Designing a minibinder against Wallemia VPS25

The target is VPS25 from Wallemia, a subunit of the ESCRT-II complex, which helps sort membrane proteins at endosomes. The site is a partly hydrophobic surface of helices and loops, bordered by charged side chains.

The target sequence is MIRDLVSYNPQAPAISYSQLAISHPQTMTTITEFPPFYTQQPNASALTQQLGLWQKHILSTCKQRRQFKLSVSDDIWANERIKRAASREFISVIISSLVTEGLASYTDATKEAVWVYWRSLSDWAQAAYAYAESTAQLNTPLTYYELVQGEYSHLSELHEMPVELLKLAVSLLVKQNKAVIIKTSQGEGVKFV

The starting binder, 63 residues long, is SKEELLEEEKKYIKLVMKQYKGKKYRKAIKEAIEILKELKEKGEISKAGEFALKEEEEWLKKQ

The two are predicted to dock like this:
């Protein structure tokens, strides 16, 4: 979603209004129009279906927003158009279901936020390795910062990824002996091998 | 797929509507109907929303 057209990157080609409309589901409405969607269903079969729909809704929304972290205070839990919001208890049930299905993991012991895997850690790890390989940077010290925020990060899939999440993905490569954690003069980083 | 998602949404809507038994839910269902009708008048209602509206109206008619 384009958050502020006035502040978009002036070096990028201007996106026409019609191109933005095509690339964004600006008129798409979902099960979020159905007010009971925000109330935990007492019937087990209904709850099972409800949780599956919430999982799909969360994954698609976070993917569209390129949002990696979802907290209990996120705006996804409410729909002001229909004046409905999930209770804190229901939010916990929804988040727990994502974690149980391997679609999310808690960021810490408070359980107030999760990493949302609309793309898996394994896929992120492969993207990081592919970036190093395609740019001839295997066996080269790279900081986490330059991978996610550096000058060339726009050209990789890692742009603006939280460093904490990238470290989790890199740890998978370390276990496969495809990366080594390092300290550089510019900060903590990784060497892909 | 989008078609599979719509079928899941319809199944969920039906399961939820089956839970509402008796006249005590009439006010809540009428409110849900008005919400969906407003969305439809604005041209903002989805296929799942249209199905929900139909199910809610049928529920109310049976009461």
């Amino acid at each position: 979603m384009i958050r502020d057209l006035v502040s978009y990157n002036p070096q990028a080609p201007a996106i026409s209004y019609s191109q933005l409309a095509i690339s964004h589901p600006q008129t798409m409405t979902t099960i979020t129009e159905f007010p009971p969607f925000y109330t935990q269903q007492p019937n087990a079969s209904a709850l099972t279906q409800q949780l599956g729909l919430w999982q799909k809704h969360i994954l698609s929304t976070c993917k569209q927003r390129r949002q990696f972290k979802l907290s209990v205070s996120d705006d996804i839990w409410a729909n002001e158009r229909i004046k409905r919001a999930a209770s804190r208890e229901f939010i916990s049930v929804i988040i727990s279901s994502l974690v149980t299905e391997g679609l999310a993991s808690y960021t810490d012991a408070t359980k107030e936020a999760v990493w949302v895997y609309w793309r898996s850690l394994s896929d992120w790890a492969q993207a990081a390795y592919a970036y190093a390989e395609s740019t001839a940077q295997l066996n080269t010290p790279l900081t986490y910062y330059e991978l996610v925020q550096g000058e060339y990060s726009h050209l990789s899939e890692l742009h603006e990824m939280p460093v904490e999440l990238l470290k989790l993905a890199v740890s998978l490569l370390v276990k496969q002996n495809k990366a080594v954690i390092i300290k550089t003069s510019q900060g903590e980083g990784v060497k892909f091998v | 797929s989008k078609e599979e998602l719509l079928e899941e949404e319809k199944k969920y809507i039906k399961l939820v509507m089956k839970q509402y038994k008796g006249k005590k839910y009439r006010k809540a269902i009428k409110e849900a109907i008005e919400i969906l009708k407003e969305l439809k008048e604005k041209g903002e209602i989805s296929k799942a929303g249209e199905f929900a509206l139909k199910e809610e109206e049928e529920w109310l008619k049976k009461q």

The binder's first helix lies across target Ile31, Phe34 and Leu53, while its second helix and the following loop meet target Glu33, Arg81 and Ile82. All structures and outcomes here come from computation, with no affinity ever measured. Each variant is made from, and compared with, the incumbent, the leading design at that point.

Binder Glu8 rests against target Leu53 and forms a salt bridge with Lys56. In the model, does E8Q tighten or loosen the complex? Neither; it is essentially unchanged, and the incumbent stays. Gln8 keeps the Leu53 contact and hydrogen-bonds to Lys56, which suggests that a neutral polar partner serves this lysine about as well as a charged one.

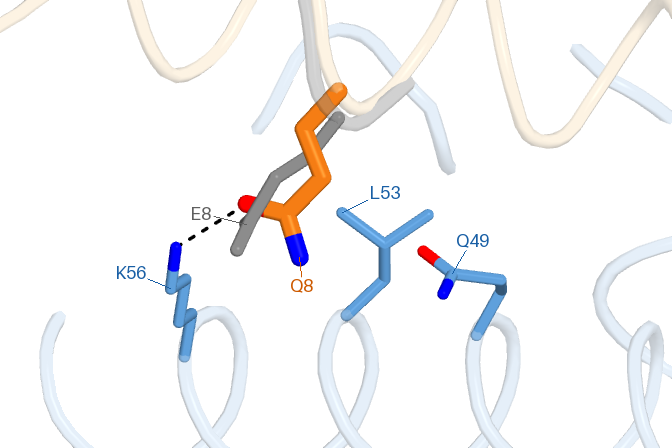
E8Q beside target Gln49, Leu53 and Lys56, with the old side chain gray, the new one orange and target residues blue. These views use one predicted model apiece and draw its polar contacts as dashes; the description keeps to bonds found in a majority of the models.

On the first helix, binder Tyr12 contacts target Ile31, Phe34, Phe37, Gln49 and Leu53 and hydrogen-bonds to Gln50 and the Pro36 backbone, while binder Leu15 touches target Ser45 and Ala46. Does Y12L/L15N weaken or strengthen predicted binding? It strengthens it, and this variant becomes the incumbent. Leu12 gives up the tyrosine's hydrogen bonds and aromatic neighbors but nestles among Ile31, Ala46, Gln49, Gln50 and Leu53. Asn15 hydrogen-bonds to Ser45 and Gln49, and binder Glu9 gains a bond to the target's Ile31 backbone. A compact hydrophobe beside a polar amide may suit this mixed surface, though neither substitution can be credited alone.

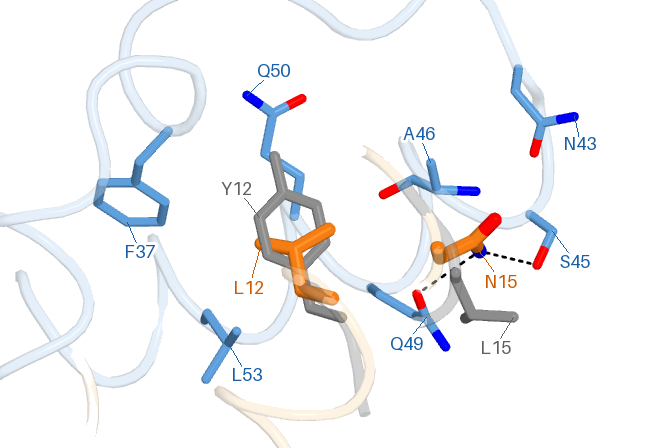
Y12L/L15N among target Phe37, Ser45, Ala46, Gln49, Gln50 and Leu53.

Binder Met17 touches target Phe34, and Ile35, on the binder's second helix, touches target Ile82. Does M17L/I35W do anything to modelled binding? Not really, and it is set aside. Trp35 reaches Arg81 as well as Ile82, but Leu17 only grazes Phe34. A gain and a loss may cancel, or both may be minor.

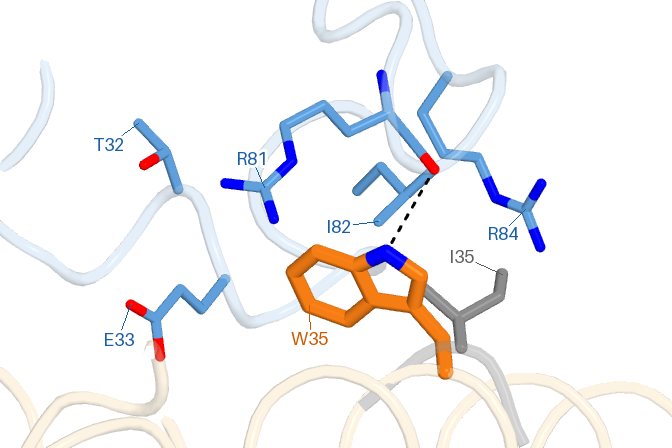
I35W near target Glu33, Arg81, Ile82 and Arg84.

Binder Leu12 sits between target Ile31 and Leu53, with Ala46, Gln49 and Gln50 around it. What is the expected outcome of L12K? Probably greatly diminished binding, so leucine stays. The model finds no reliable placement for the binder. The likely cause is the cost of burying a charge where there is no acidic partner.

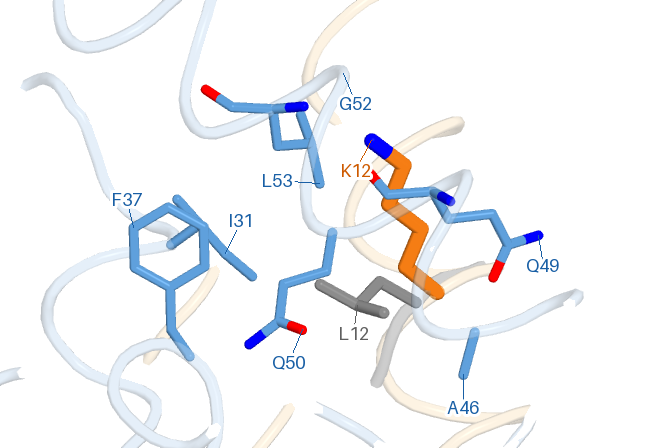
L12K laid onto the earlier design's pose, near target Ile31, Gln49, Gln50 and Leu53.

Binder Ile13 lies against target Ile31 and Phe34. Ser46, in a binder loop, touches target Thr30 and hydrogen-bonds to Glu33 through its backbone and side chain. Does I13F/S46R tighten or loosen the modelled complex? It loosens it drastically and is discarded. No trustworthy arrangement emerges, leaving no contacts to interpret. Either larger side chain could crowd a close fit.

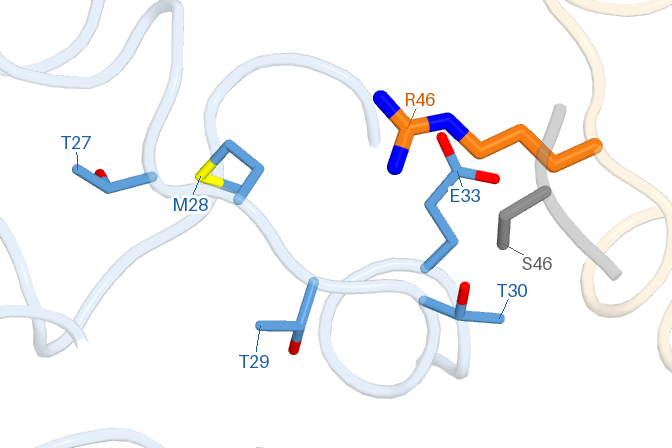
S46R near target Met28, Thr29, Thr30 and Glu33.

Binder Asn15 hydrogen-bonds to target Ser45 and Gln49, and binder Tyr20, in a loop, touches target Leu5. Is N15T/Y20R predicted to weaken or strengthen binding? To weaken it greatly, so the incumbent holds. The binder settles differently, with Thr15 touching only Ala46 and Arg20 brushing Gln41. Threonine may be too short to replace the amide's hydrogen bonds, although Arg20 could share the blame.

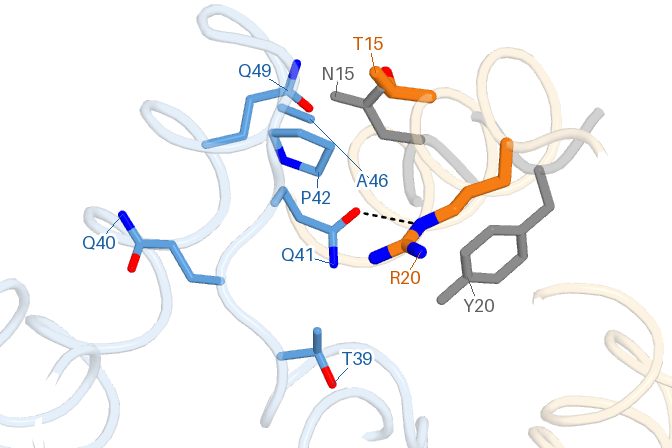
N15T/Y20R near target Gln41, Pro42, Ala46 and Gln49, with the old binder laid onto the new pose.

Binder Glu44, in a loop, holds target Arg81 by a salt bridge and a backbone hydrogen bond, while binder Leu12 fills the space by target Ile31 and Leu53. Does L12K/E44D affect computed binding at all? Yes, it weakens it severely and is dropped. Again the binder cannot be placed with confidence. Since L12K does this alone, the result says little about the shorter acid at position 44.

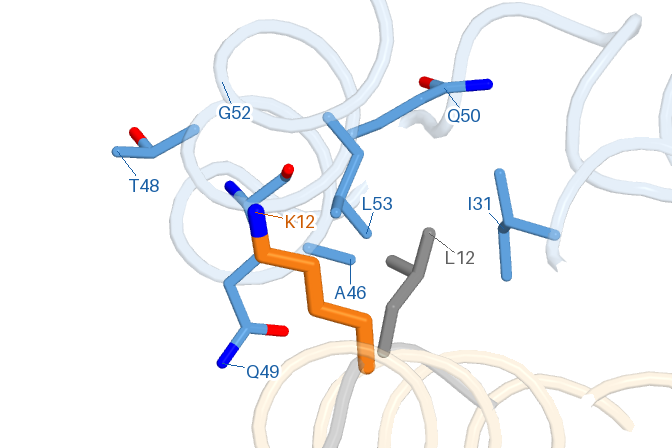
L12K laid onto the earlier design's pose, among target Ile31, Ala46, Gln49 and Leu53.

Binder Asn15 bonds to target Ser45 and Gln49, and binder Glu44 pairs with target Arg81. What should be expected of N15Y/E44K? Probably much poorer binding, so neither substitution is kept. Tyr15 lies against Asn43 without the former hydrogen bonds, and Lys44 hardly reaches Glu33 or Arg81. Losing the amide and setting a positive charge near an arginine are both plausible costs.

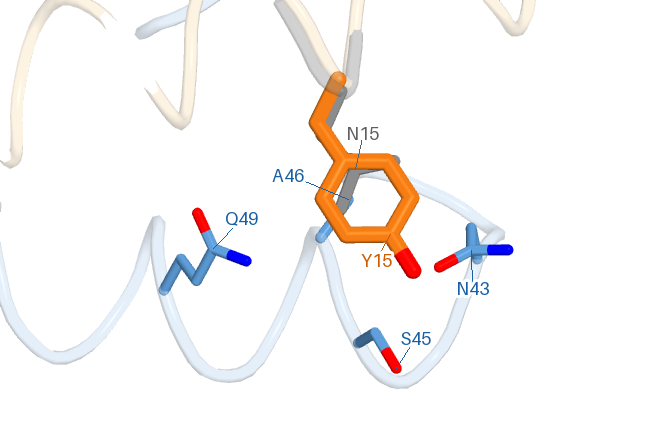
N15Y near target Asn43, Ser45, Ala46 and Gln49.

Binder Ala32, on the second helix, makes only glancing contact with target Pro35. In the model, does A32D tighten or loosen the complex? It tightens it, giving a new incumbent. Asp32 rests against Pro35 and forms a salt bridge with target Arg84. That charge pairing probably explains the gain, which comes even though binder Tyr20 and Tyr25 lose touch with target Leu5 and Ile2.

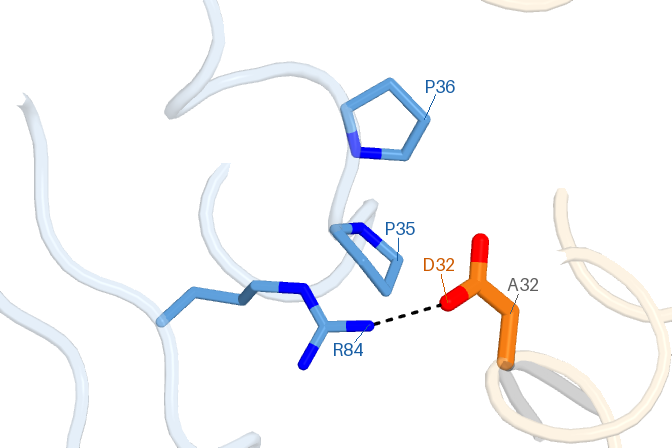
A32D beside target Pro35, Pro36 and Arg84.

Binder Met17 contacts target Phe34, and Ala48, on the binder's third helix, contacts target Thr30. Does M17Y/A48Y weaken or strengthen predicted binding? It weakens it and is not retained. Tyr17 adds Pro36, and Tyr48 spreads over Thr29, Thr30, Ile31, Glu33 and Phe34. However, the binder moves, and its Glu9 loses hydrogen bonds to target Thr30 and Ile31. The rings may gain their contacts by displacing a better overall fit.

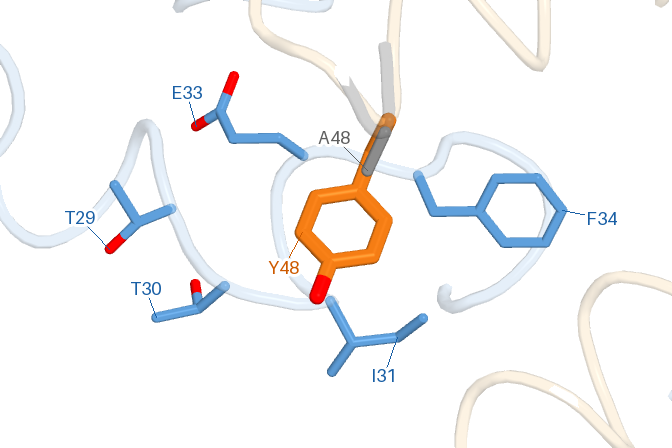
A48Y against target Thr29, Thr30, Ile31, Glu33 and Phe34, with the old binder laid onto the new pose.

Binder Glu9, on the first helix, hydrogen-bonds to target Thr30 and the Ile31 backbone and touches Leu53. Does E9M make any difference to modelled binding? Not really, so glutamate remains. Met9 lies along Thr29, Thr30, Ile31 and Leu53. Nonpolar contact apparently makes up for the lost hydrogen bonds, which therefore seem replaceable.

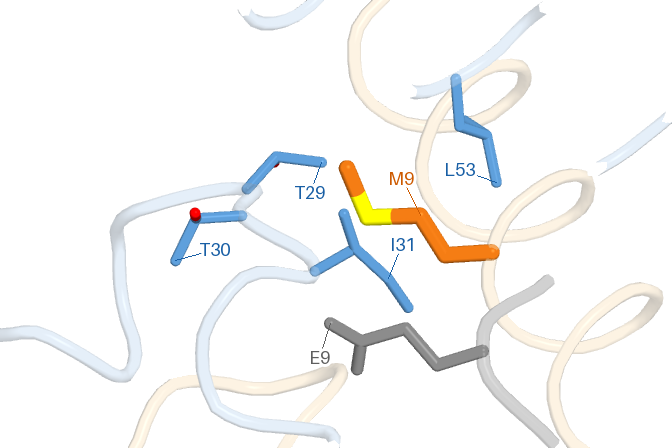
E9M beside target Thr29, Thr30, Ile31 and Leu53.

Binder Leu5, early in the first helix, touches target Thr29, and binder Asp32 meets target Pro35 and Arg84. What is the expected outcome of L5E/D32P? Probably far weaker binding, and the incumbent stands. Glu5 finds no lasting partner, and Pro32 keeps Pro35 but loses the salt bridge. Proline also lacks the backbone NH that a helix needs, so local distortion may add to the lost contacts.

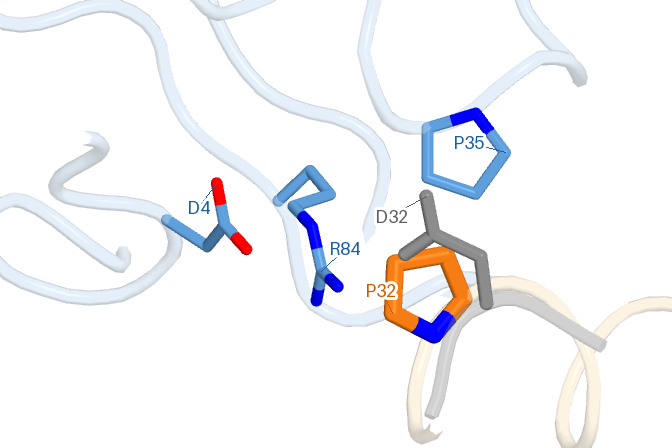
D32P near target Asp4, Pro35 and Arg84, with the old binder laid onto the new pose.

Binder Ile45, in a loop, just skims target Glu33. Does I45Q tighten or loosen the computed complex? Neither, and it is not adopted. Gln45 makes equally faint contact, and a few contacts gained elsewhere bring no clear benefit. This side chain seems to contribute little to the interface.

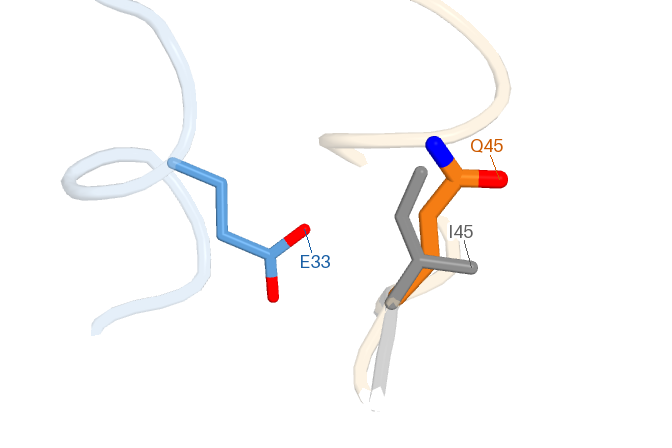
I45Q near target Glu33.

Binder Leu5 and Ala48 touch target Thr29 and Thr30, respectively. Does the model expect L5E/A48K to weaken or strengthen binding? To weaken it, so the variant is rejected. Lys48 still meets Thr30 but forms no salt bridge, Glu5 again makes no stable contact, and binder Glu9 loses a hydrogen bond to Thr30. This threonine stretch may offer too little to either new charge. L5E appears in both this setback and L5E/D32P, but is never tested alone.

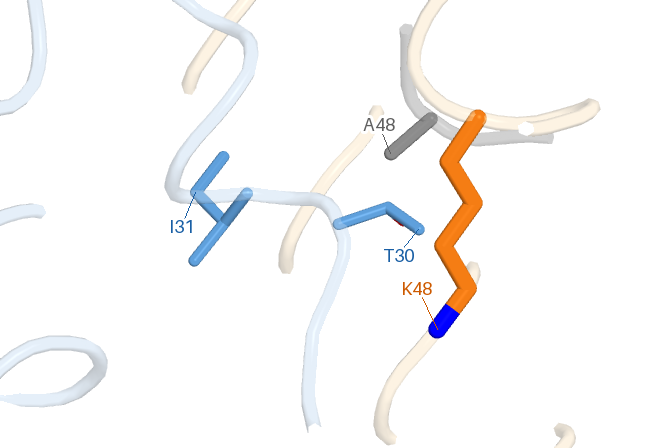
A48K near target Thr30 and Ile31.

Binder Ser46 hydrogen-bonds to target Glu33 and touches Thr30, while Ala52, on the binder's third helix, meets target Phe34. Does S46T/A52L do anything to predicted binding? Yes, it weakens it sharply, and the incumbent is kept. Thr46 retains its side-chain bond to Glu33 but loses the backbone one, and Leu52 still contacts Phe34. Crowding is possible, but these modest contact changes do not explain so large a drop.

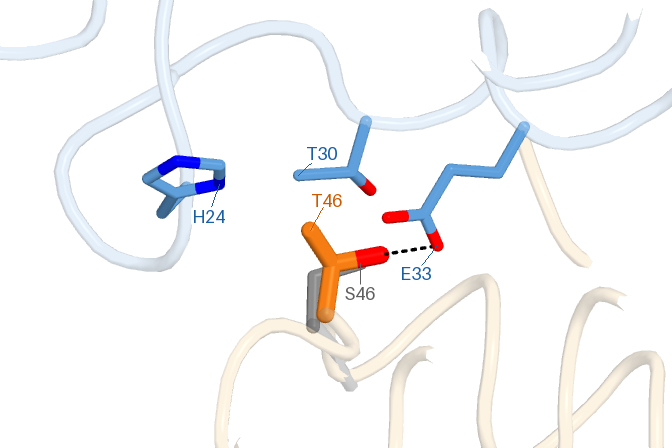
S46T near target His24, Thr30 and Glu33, with the old binder laid onto the new pose.

Binder Leu12 contacts target Ile31, Ala46, Gln49, Gln50 and Leu53. What binding outcome is expected from L12I? Probably diminished binding, so leucine is retained. Ile12 touches only Gln49 and Leu53. The isomers are similarly hydrophobic, so shape is the likely reason: isoleucine branches closer to the backbone and appears to fill the space less well.

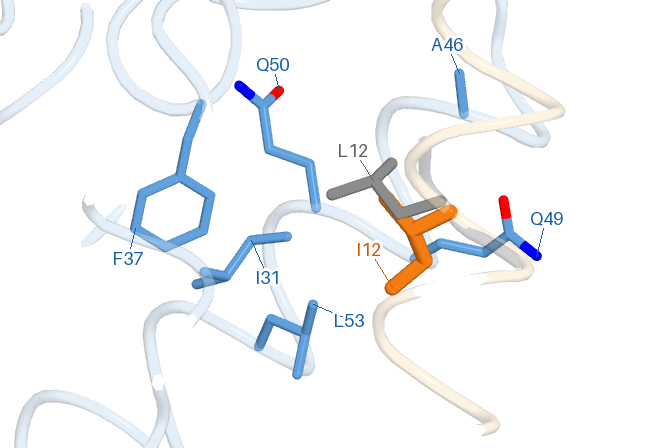
L12I among target Ile31, Phe37, Ala46, Gln49, Gln50 and Leu53.

Binder Glu56, on the third helix, lightly brushes target Phe34, Pro35 and Pro36. In the model, does E56F tighten or loosen the complex? Neither; there is little change, and the incumbent stays. Phe56 lies against the same residues more fully, as suits an aromatic ring, while binder Leu39 loses contact with target Glu33. The contacts do not settle why there is no net gain.

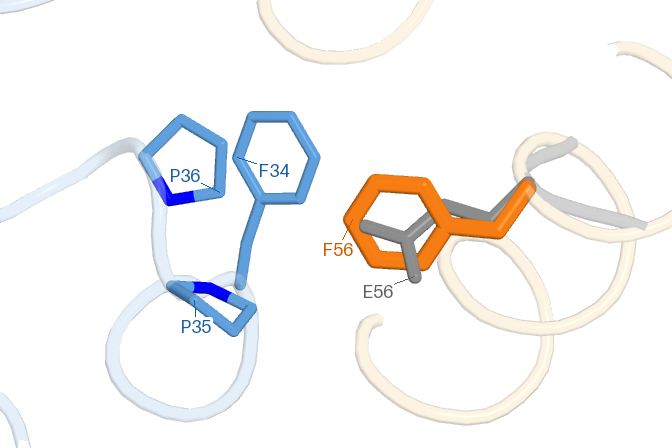
E56F against target Phe34, Pro35 and Pro36, with the old binder laid onto the new pose.

The best design overall carries Y12L/L15N/A32D. It is predicted to bind far better than the starting design, with a confidently modelled interface.

Its sequence is SKEELLEEEKKLIKNVMKQYKGKKYRKAIKEDIEILKELKEKGEISKAGEFALKEEEEWLKKQ

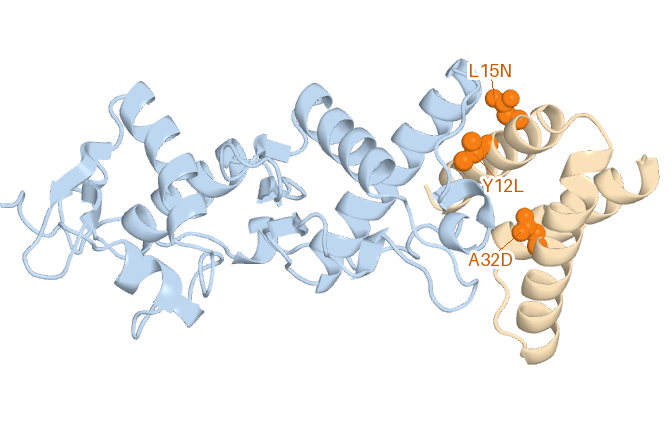
The final complex, with the target pale blue, the binder pale orange and side chains that differ from the start as orange spheres.

For this target, the predictions favor a first helix that covers the hydrophobic surface at Ile31, Phe34 and Leu53. Binder position 12 is best served by leucine, with isoleucine poorer and lysine far poorer, and Ile13, Val16 and Met17 supply the neighboring nonpolar contacts. Around that core they favor matched polar groups: aspartate at binder position 32 for target Arg84 and, on evidence from paired substitutions, asparagine at 15 for target Ser45 and Gln49. Binder Ser46 and Glu44 hold target Glu33 and Arg81 and are best left in place, though neither is tested alone.

Binder positions 8, 9, 45 and 56 accept the alternatives tried without predicted gain. The models argue against a buried charge at 12 and, less certainly because the substitutions come in pairs, against proline at 32, an acid at 5 and added bulk at 13, 46, 48 or 52. Extra contact alone does not reliably improve predicted binding here, and shape and a suitable partner appear to matter more.